# A nanobody against DNA-damage-inducible protein I

The surface this nanobody covered on DNA-damage-inducible protein I, from Enterobacterales, took in an acidic helix near the C terminus, a lysine-rich loop and adjoining strands, with hydrophobic side chains lying among them. All structures and outcomes here were computed rather than measured, so every statement about binding is a prediction from a scored model of the interface.

Target sequence: MHVEVTINKSKKLPKGAVPALAVELDKRLKYRWPDIKTNVKLASSDGLSIRGGTSDDREIIEEILQEIWESADDWFQP

Starting nanobody: EVQLLESGGGLVQPGGSLRLSCAASGFTFSKYWMSWVRQAPGKGPEWVSGISSKGGLPYYARSVEGRFTISRDNSKNTLYLQMNSLRAEDTAVYYCAKEKRGYFFIGLESIDHRGQGTLVTVSS

Predicted complex (target, then binder):
Amino acid sequence: MHVEVTINKSKKLPKGAVPALAVELDKRLKYRWPDIKTNVKLASSDGLSIRGGTSDDREIIEEILQEIWESADDWFQP
Amino acid sequence: EVQLLESGGGLVQPGGSLRLSCAASGFTFSKYWMSWVRQAPGKGPEWVSGISSKGGLPYYARSVEGRFTISRDNSKNTLYLQMNSLRAEDTAVYYCAKEKRGYFFIGLESIDHRGQGTLVTVSS
Repeated sequence: MHVEVTINKSKKLPKGAVPALAVELDKRLKYRWPDIKTNVKLASSDGLSIRGGTSDDREIIEEILQEIWESADDWFQP
Repeated sequence: EVQLLESGGGLVQPGGSLRLSCAASGFTFSKYWMSWVRQAPGKGPEWVSGISSKGGLPYYARSVEGRFTISRDNSKNTLYLQMNSLRAEDTAVYYCAKEKRGYFFIGLESIDHRGQGTLVTVSS
């Protein structure tokens, strides 16, 4: 299963936020799916792309992304 | 119910400064990312700045970076925007905004509530 998160490049995120998000996303998703491939990049729009897996997998991944953002102060140290 | 009350707007000369405040109630303020959004007369809303739930991760639109500083005081349930080096194009109604839950808690599409706004007029 491959998961790609795109972040709209028009949003000025804190320095280092994209690399830190990529690390945290990979860590949390690999806990549940050890063979998962993950990517986080800047693009012209926000998006979540999932190749493989089920619709239930998508719902769980969206919930994990929400938890990551709710705890950003814990994993992101500028 | 979610309530957001902005204050601190007014008339200021170009190059001047203002500090906006937003009193929040009706939700657990410290759990949510917060933003400032502005709407100039006759224009659509424009996202200005956002800040993480504990205040450690401020971020800004390119148009205000280096001039505006977002902050929060979770013990007072209050969001702030320090606006320096104000320009005529900063003239707008400024809204305090609560971000909705989801994996992209930044920008206009992530807002679920905003206040009534406070008017900032930058004019010589």

Numbering is sequential along each chain and follows no antibody scheme. At the start, the binder's CDR2 hydrogen-bonded to target D73, W33 in CDR1 rested on target W69, and CDR3 reached from the helix across to target K11. The binder's framework met the loop at target K12.

## 1. K54H

Changing K54 in CDR2 to histidine gave a variant that ranked worse than the start. The lysine had formed a salt bridge with target D74 and lain against D73, to which its backbone also hydrogen-bonded. Histidine is shorter and mostly neutral, so it may suit this acidic spot less well, but the variant could not be placed reliably enough to tell.

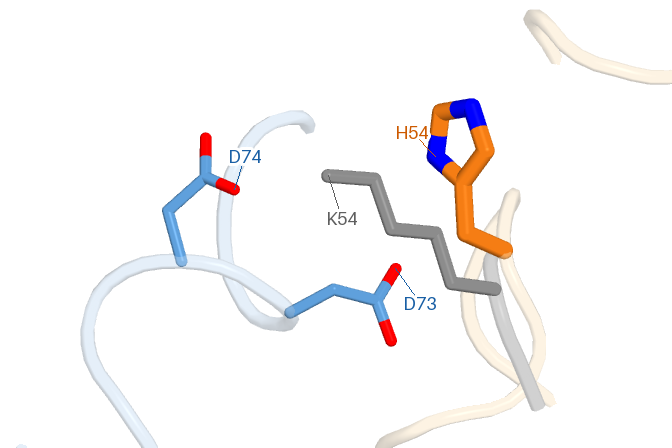
K54H beside target D73 and D74, with the old side chain in gray, the new one in orange and target residues in blue. In every panel, a dashed line is a polar contact in that particular model; a bond that most other predictions lack is treated as absent in the text.

## 2. L57F

With L57F in CDR2, the modelled interface improved, and this variant became the current lead. Leucine had touched target P14, A72 and F76. Phenylalanine kept those contacts and also reached L13, A17, W69 and W75, suggesting that the broad ring better filled the hydrophobic pocket between loop and helix.

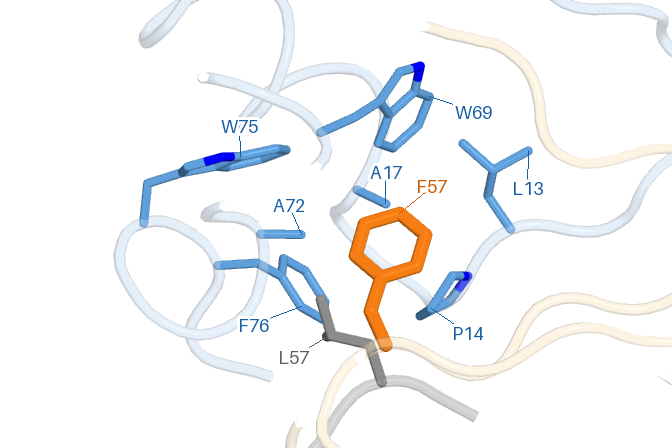
L57F among target L13, P14, A17, W69, A72, W75 and F76.

## 3. S52N, Y103T and F105K

Combining S52N in CDR2 with Y103T and F105K in CDR3 produced a poorer predicted binder. In the current lead, S52 hydrogen-bonded to target D73, Y103 lay against target Q66, and F105 covered target V5, D46 and G47. Removing the aromatic rings may have cost packing, but no dependable model of the complex emerged, and the changes cannot be judged separately.

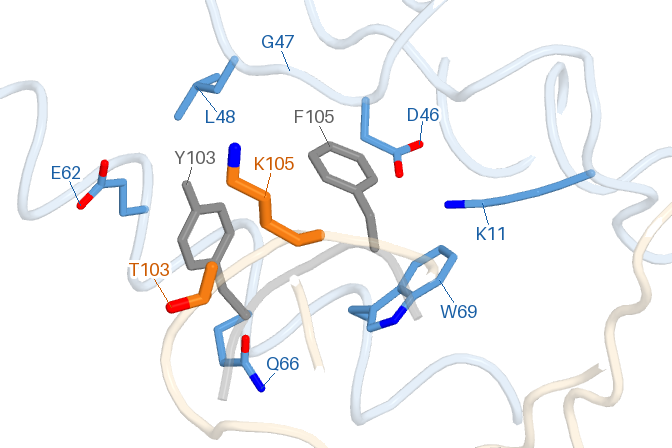
F105K and Y103T with target K11, D46, G47, L48, E62, Q66 and W69.

## 4. S53G

S53G in CDR2 left the ranking essentially unchanged and was not kept. Serine had only grazed target E70 and D73, and glycine still grazed D73, so the hydroxyl apparently contributed little.

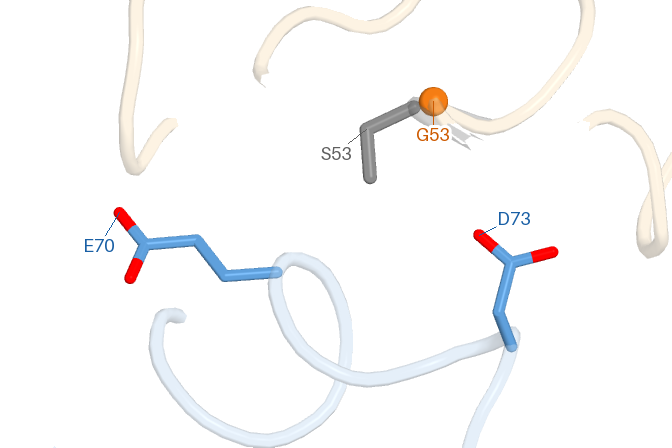
S53G near target E70 and D73.

## 5. I106F

The CDR3 variant I106F was predicted to bind more tightly and became the current lead, carrying L57F with it. The backbone hydrogen bond to target K11 survived, and the ring added packing against K11 and W69. An aromatic face suits both a lysine's aliphatic stem and a tryptophan, which plausibly outweighed the lost contact between binder R62 and target K12.

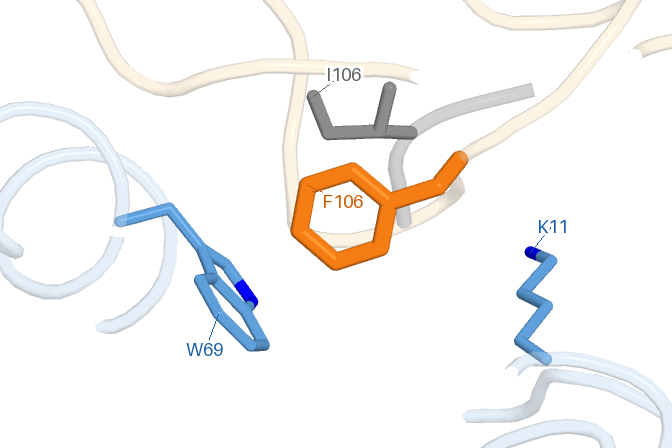
I106F with target K11 and W69.

## 6. F57I

F57I ranked far worse than the current lead. Isoleucine retained target A72 and F76 and picked up P78, but gave up L13, P14, A17 and W69. The smaller, β-branched side chain seemed unable to span the pocket from CDR2.

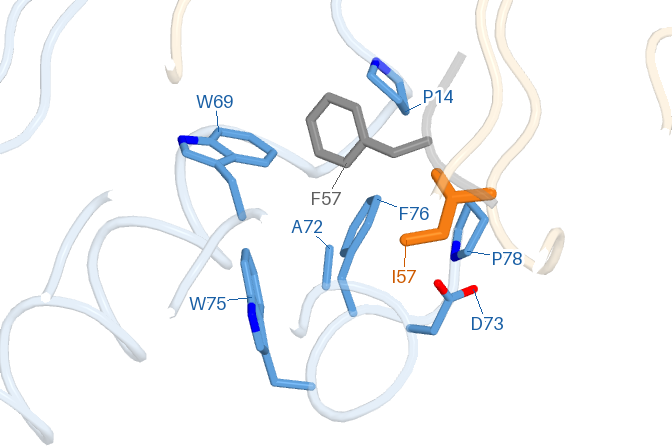
F57I with target P14, W69, A72, W75, F76 and P78.

## 7. F57L, P58T and F104L

Together, F57L, P58T and F104L were far inferior by the score. In CDR2, F57 had occupied the pocket while P58 brushed target K12 and P14; in CDR3, F104 had rested on target G47, L48, L65 and W69. The variant had no trustworthy placement. Undoing L57F probably hurt, though its share of the loss is unknown.

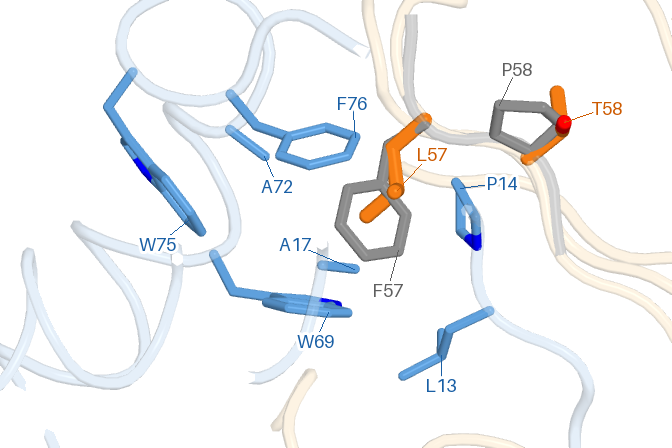
F57L and P58T with target L13, P14, A17, W69, A72, W75 and F76.

## 8. F105P

F105P in CDR3 ranked about level with the current lead, which stayed in place. Phenylalanine had lain on target D46 and G47, whereas proline met W69. Binder Y103 meanwhile gained packing on target E62, L65 and Q66, so a rearrangement may have offset the missing ring.

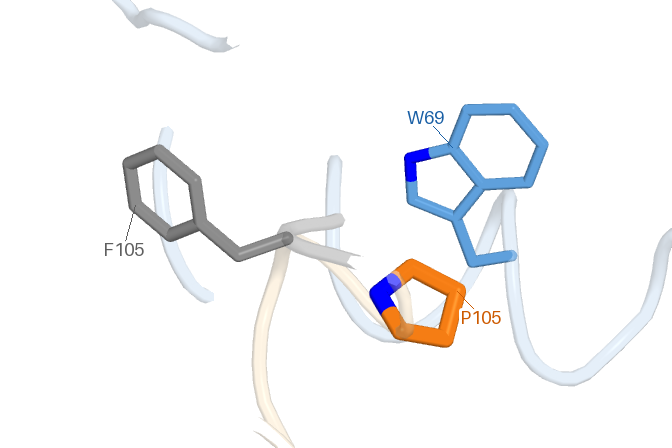
F105P beside target W69, with the old binder laid onto the new pose.

## 9. Y103R

Y103R in CDR3 was neither superior nor inferior by the score and was set aside. Like tyrosine, arginine only skimmed target Q66, and it found no salt bridge on the acidic helix. Elsewhere, binder W33, Y59 and F105 gained packing on target E70, W69 and V5, respectively. Those gains apparently balanced the loss of hydrogen bonds from W33 to target W69 and from F106 to target K11, along with F105's contact with target G47.

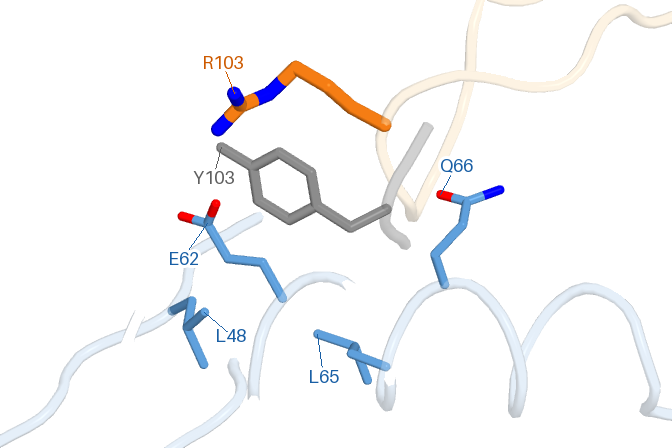
Y103R with target L48, E62, L65 and Q66.

## 10. Y103L

The modelled interface deteriorated with Y103L. Leucine made a backbone hydrogen bond to target Q66, which tyrosine had hardly reached, and binder R62 regained target K12, but binder W33 lost its bond to the backbone of target W69. That bond had also disappeared in Y103R without penalty, so the contacts do not readily explain the result.

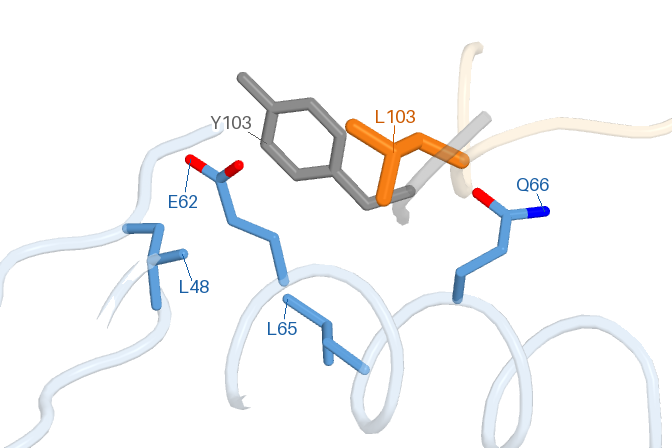
Y103L with target L48, E62, L65 and Q66.

## 11. R101H

R101H in CDR3 was predicted to bind more weakly. Arginine had packed against target E70 and formed a salt bridge with it, while histidine scarcely reached it. Lost length and charge are the likely cause, although binder F104 also left target L48 as binder R62 settled against target K12.

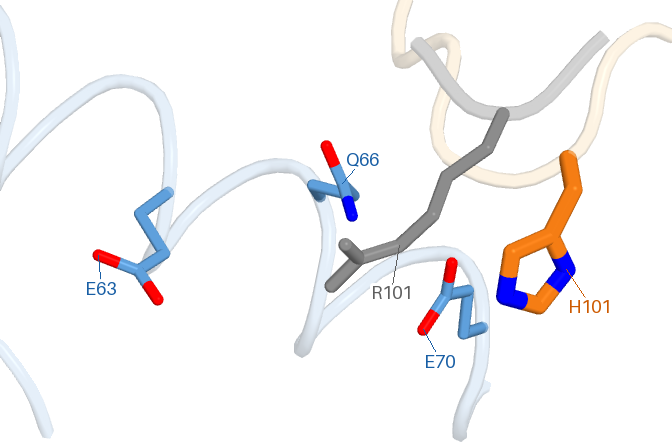
R101H near target E63, Q66 and E70.

## 12. F57V

F57V made a far poorer predicted binder. Valine held only target P14 and F76, losing L13, A17, W69 and A72. Binder R62 also lost its backbone bond to target S10, and F104 its contact with target L48. As with leucine and isoleucine, a smaller aliphatic group appeared to underfill the pocket.

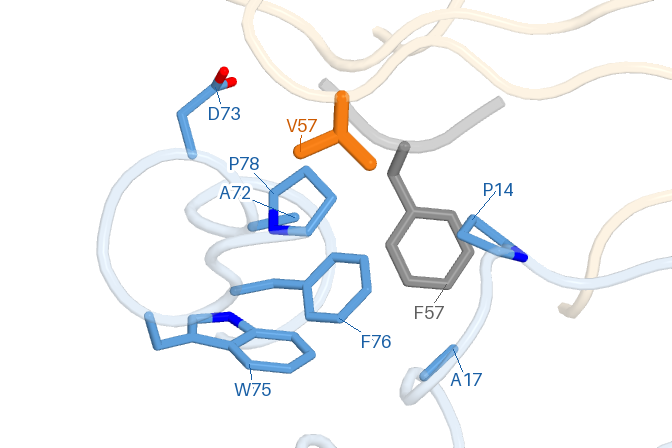
F57V with target P14, A17, A72, W75 and F76.

## 13. P58V

The CDR2 change P58V ranked far worse. Proline had made only glancing contact with target K12 and P14, and the variant could not be positioned with confidence. Direct contacts do not account for so large a drop; proline's constrained backbone may help aim the neighboring F57 into its pocket.

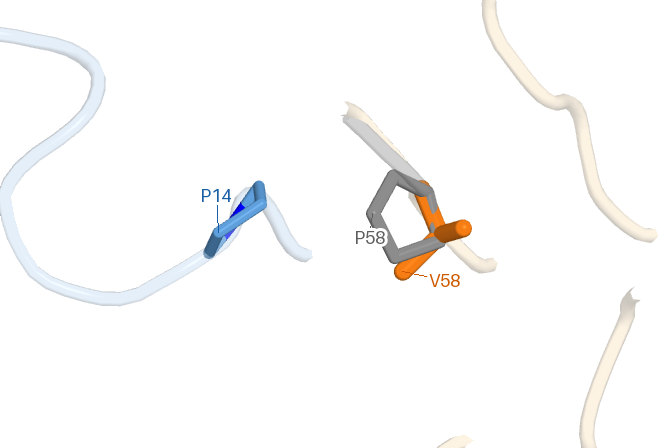
P58V beside target P14.

## 14. Y103H

Y103H made no appreciable difference to the ranking and was not adopted. Tyrosine had brushed target Q66, histidine brushed Q66 and W69, and binder F104 gained packing on target E62. One lightly engaged ring seemed to stand in for another.

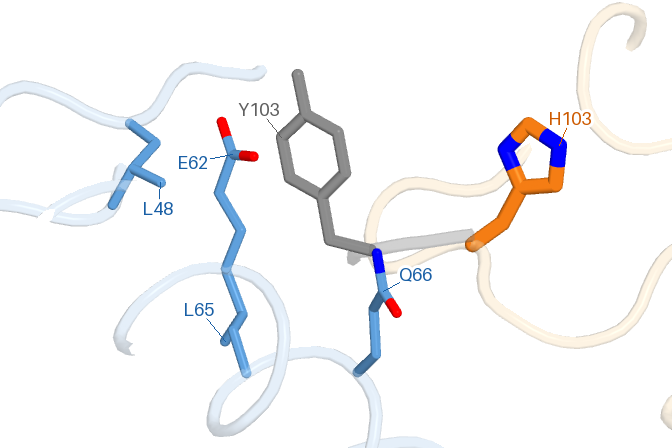
Y103H with target L48, E62, L65 and Q66.

## 15. S53L, E99L and K100R

With S53L in CDR2 and E99L and K100R in CDR3, the modelled interface improved greatly, and all three joined L57F and I106F in the current lead. Where serine had grazed target E70 and D73, L53 made a backbone hydrogen bond to D73. Binder positions 99 and 100 had no persistent target contact before or after.

Elsewhere, binder Y103 gained packing and a hydrogen bond with target E62, and F57 exchanged target W69 for W75. Binder R62 lost its backbone bond to target S10, and F104 left target L65. The pattern suggests that the loops settled differently, but no single change can be credited.

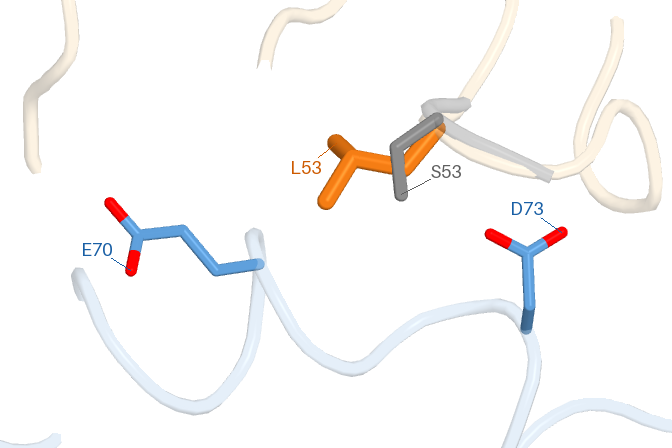
S53L near target E70 and D73.

## 16. L53I, R101P and F106G

The variant carrying L53I, R101P and F106G was predicted to bind far more weakly. I53 kept the backbone bond to target D73, but P101 lost the salt bridge to target E70, and G106 lost both the bond to target K11 and the packing on W69. Binder W33 and G55 also lost hydrogen bonds and F57 left target W75, although K54 recovered its salt bridge to target D74. The CDR3 changes look the likelier culprits, but neither was tested alone.

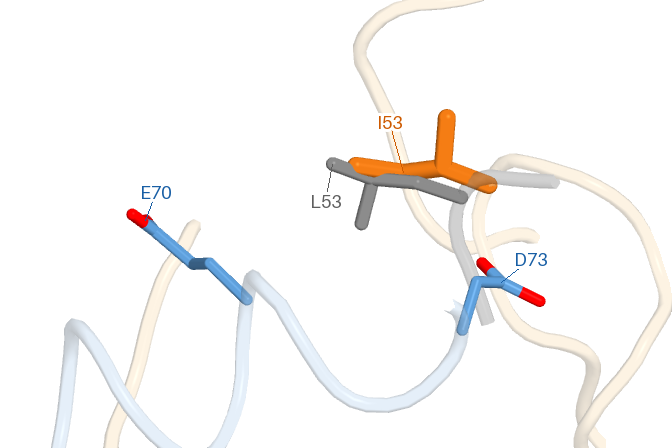
L53I near target E70 and D73.

## 17. G55K

G55K in CDR2 was far inferior by the score. The glycine backbone had hydrogen-bonded to target D73, and the lysine variant yielded no reliable pose. A positive charge might seem welcome beside aspartates, but this turn may need glycine's small size or conformational freedom.

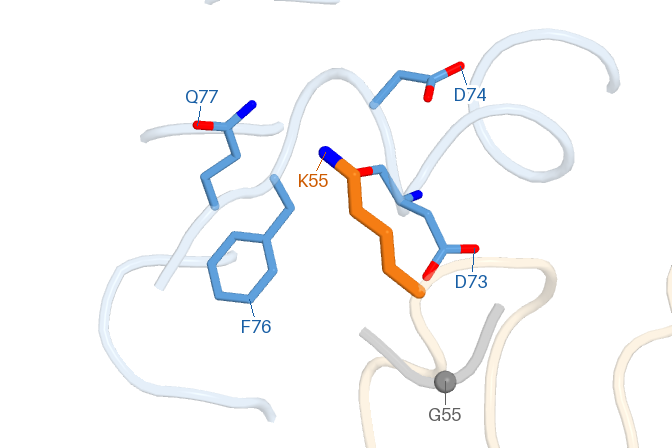
G55K with target D73, D74, F76 and Q77, the variant laid onto the earlier design's pose.

## 18. G102S

G102S in CDR3 ranked much the same as the current lead and was not retained. Both residues touched target Q66 and W69 only lightly, so there seemed to be room for a small side chain. Binder R62 lost a bond to the backbone of target K9, and F104 its packing on target L48, at no evident cost.

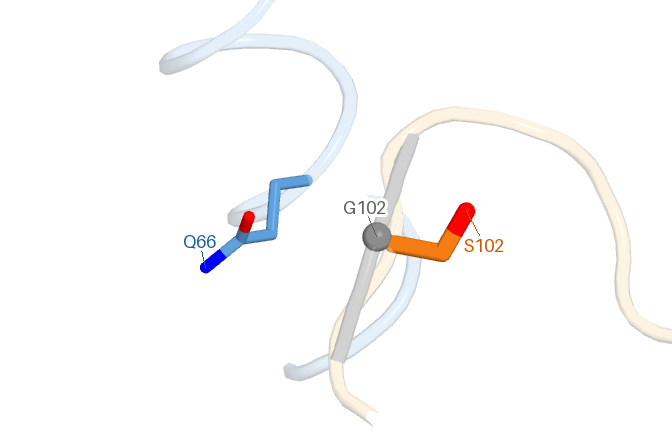
G102S beside target Q66.

## 19. F57L, R101P and F105P

The modelled interface deteriorated sharply with F57L, R101P and F105P. L57 no longer reached target A17 or W75, and P101 gave up the salt bridge to target E70. F105, which by now lay against target I7, K11, L13 and W69 and bonded to K11 through its backbone, kept only W69 as proline.

Binder Y103 lost its bond to target E62 and its packing on Q66, F104 moved from target L48 to V5, and binder R62 and F106 gained contacts with the lysine-rich loop. Earlier single changes point toward positions 57 and 101, but F105P had been neutral only in an older lead and may also have contributed.

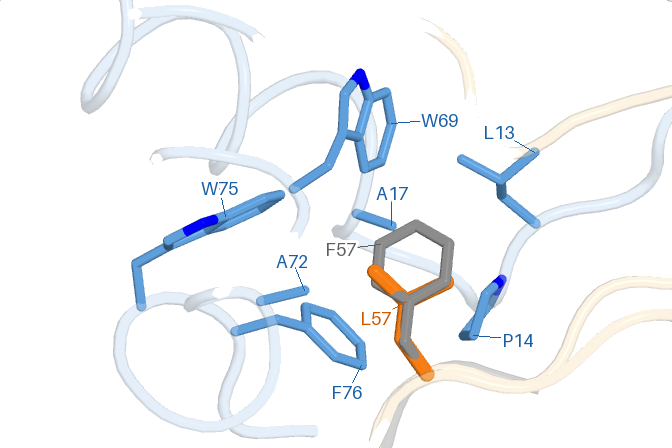
F57L among target L13, P14, A17, W69, A72, W75 and F76.

## The final design and the target's preferences

The best design was variant 15, carrying S53L, L57F, E99L, K100R and I106F. It ranked far better than the start, and its interface was predicted with confidence.

Final sequence: EVQLLESGGGLVQPGGSLRLSCAASGFTFSKYWMSWVRQAPGKGPEWVSGISLKGGFPYYARSVEGRFTISRDNSKNTLYLQMNSLRAEDTAVYYCAKLRRGYFFFGLESIDHRGQGTLVTVSS

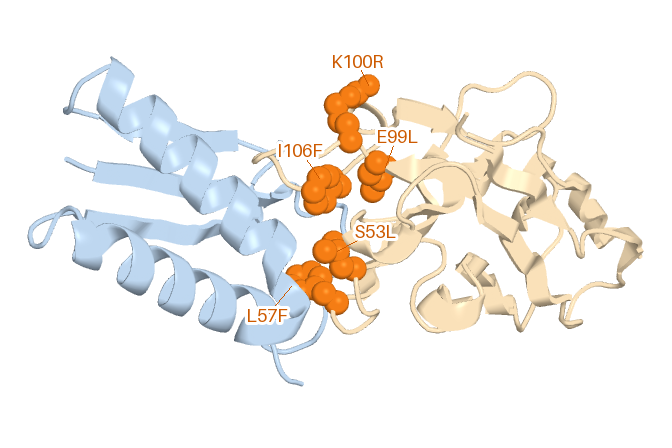
The whole final complex, with the target in pale blue, the binder in pale orange and side chains that differ from the start as orange spheres.

The predictions most clearly favored an aromatic ring at binder position 57, filling the pocket lined by target P14, A17, A72, W75 and F76. Around it, they favored a CDR2 turn that surrounded target D73 with hydrogen bonds from S52 and the backbone of residues 53 to 56, with K54, G55 and P58 preserved. L53, L99 and R100 were supported only as a set.

In CDR3, the models preferred a long, positive side chain at 101 to pair with target E70, and phenylalanine at 106 beside target K11 and W69. Binder W33 and F105 also packed against that tryptophan, while F104 covered target G47 and L48. Position 102 accepted serine, and in an earlier lead position 103 accepted arginine or histidine but fared worse with leucine.

The predictions argued against smaller aliphatic residues at binder position 57, histidine in place of the basic residues at 54 or 101, and changes likely to disturb the CDR2 backbone at 55 or 58.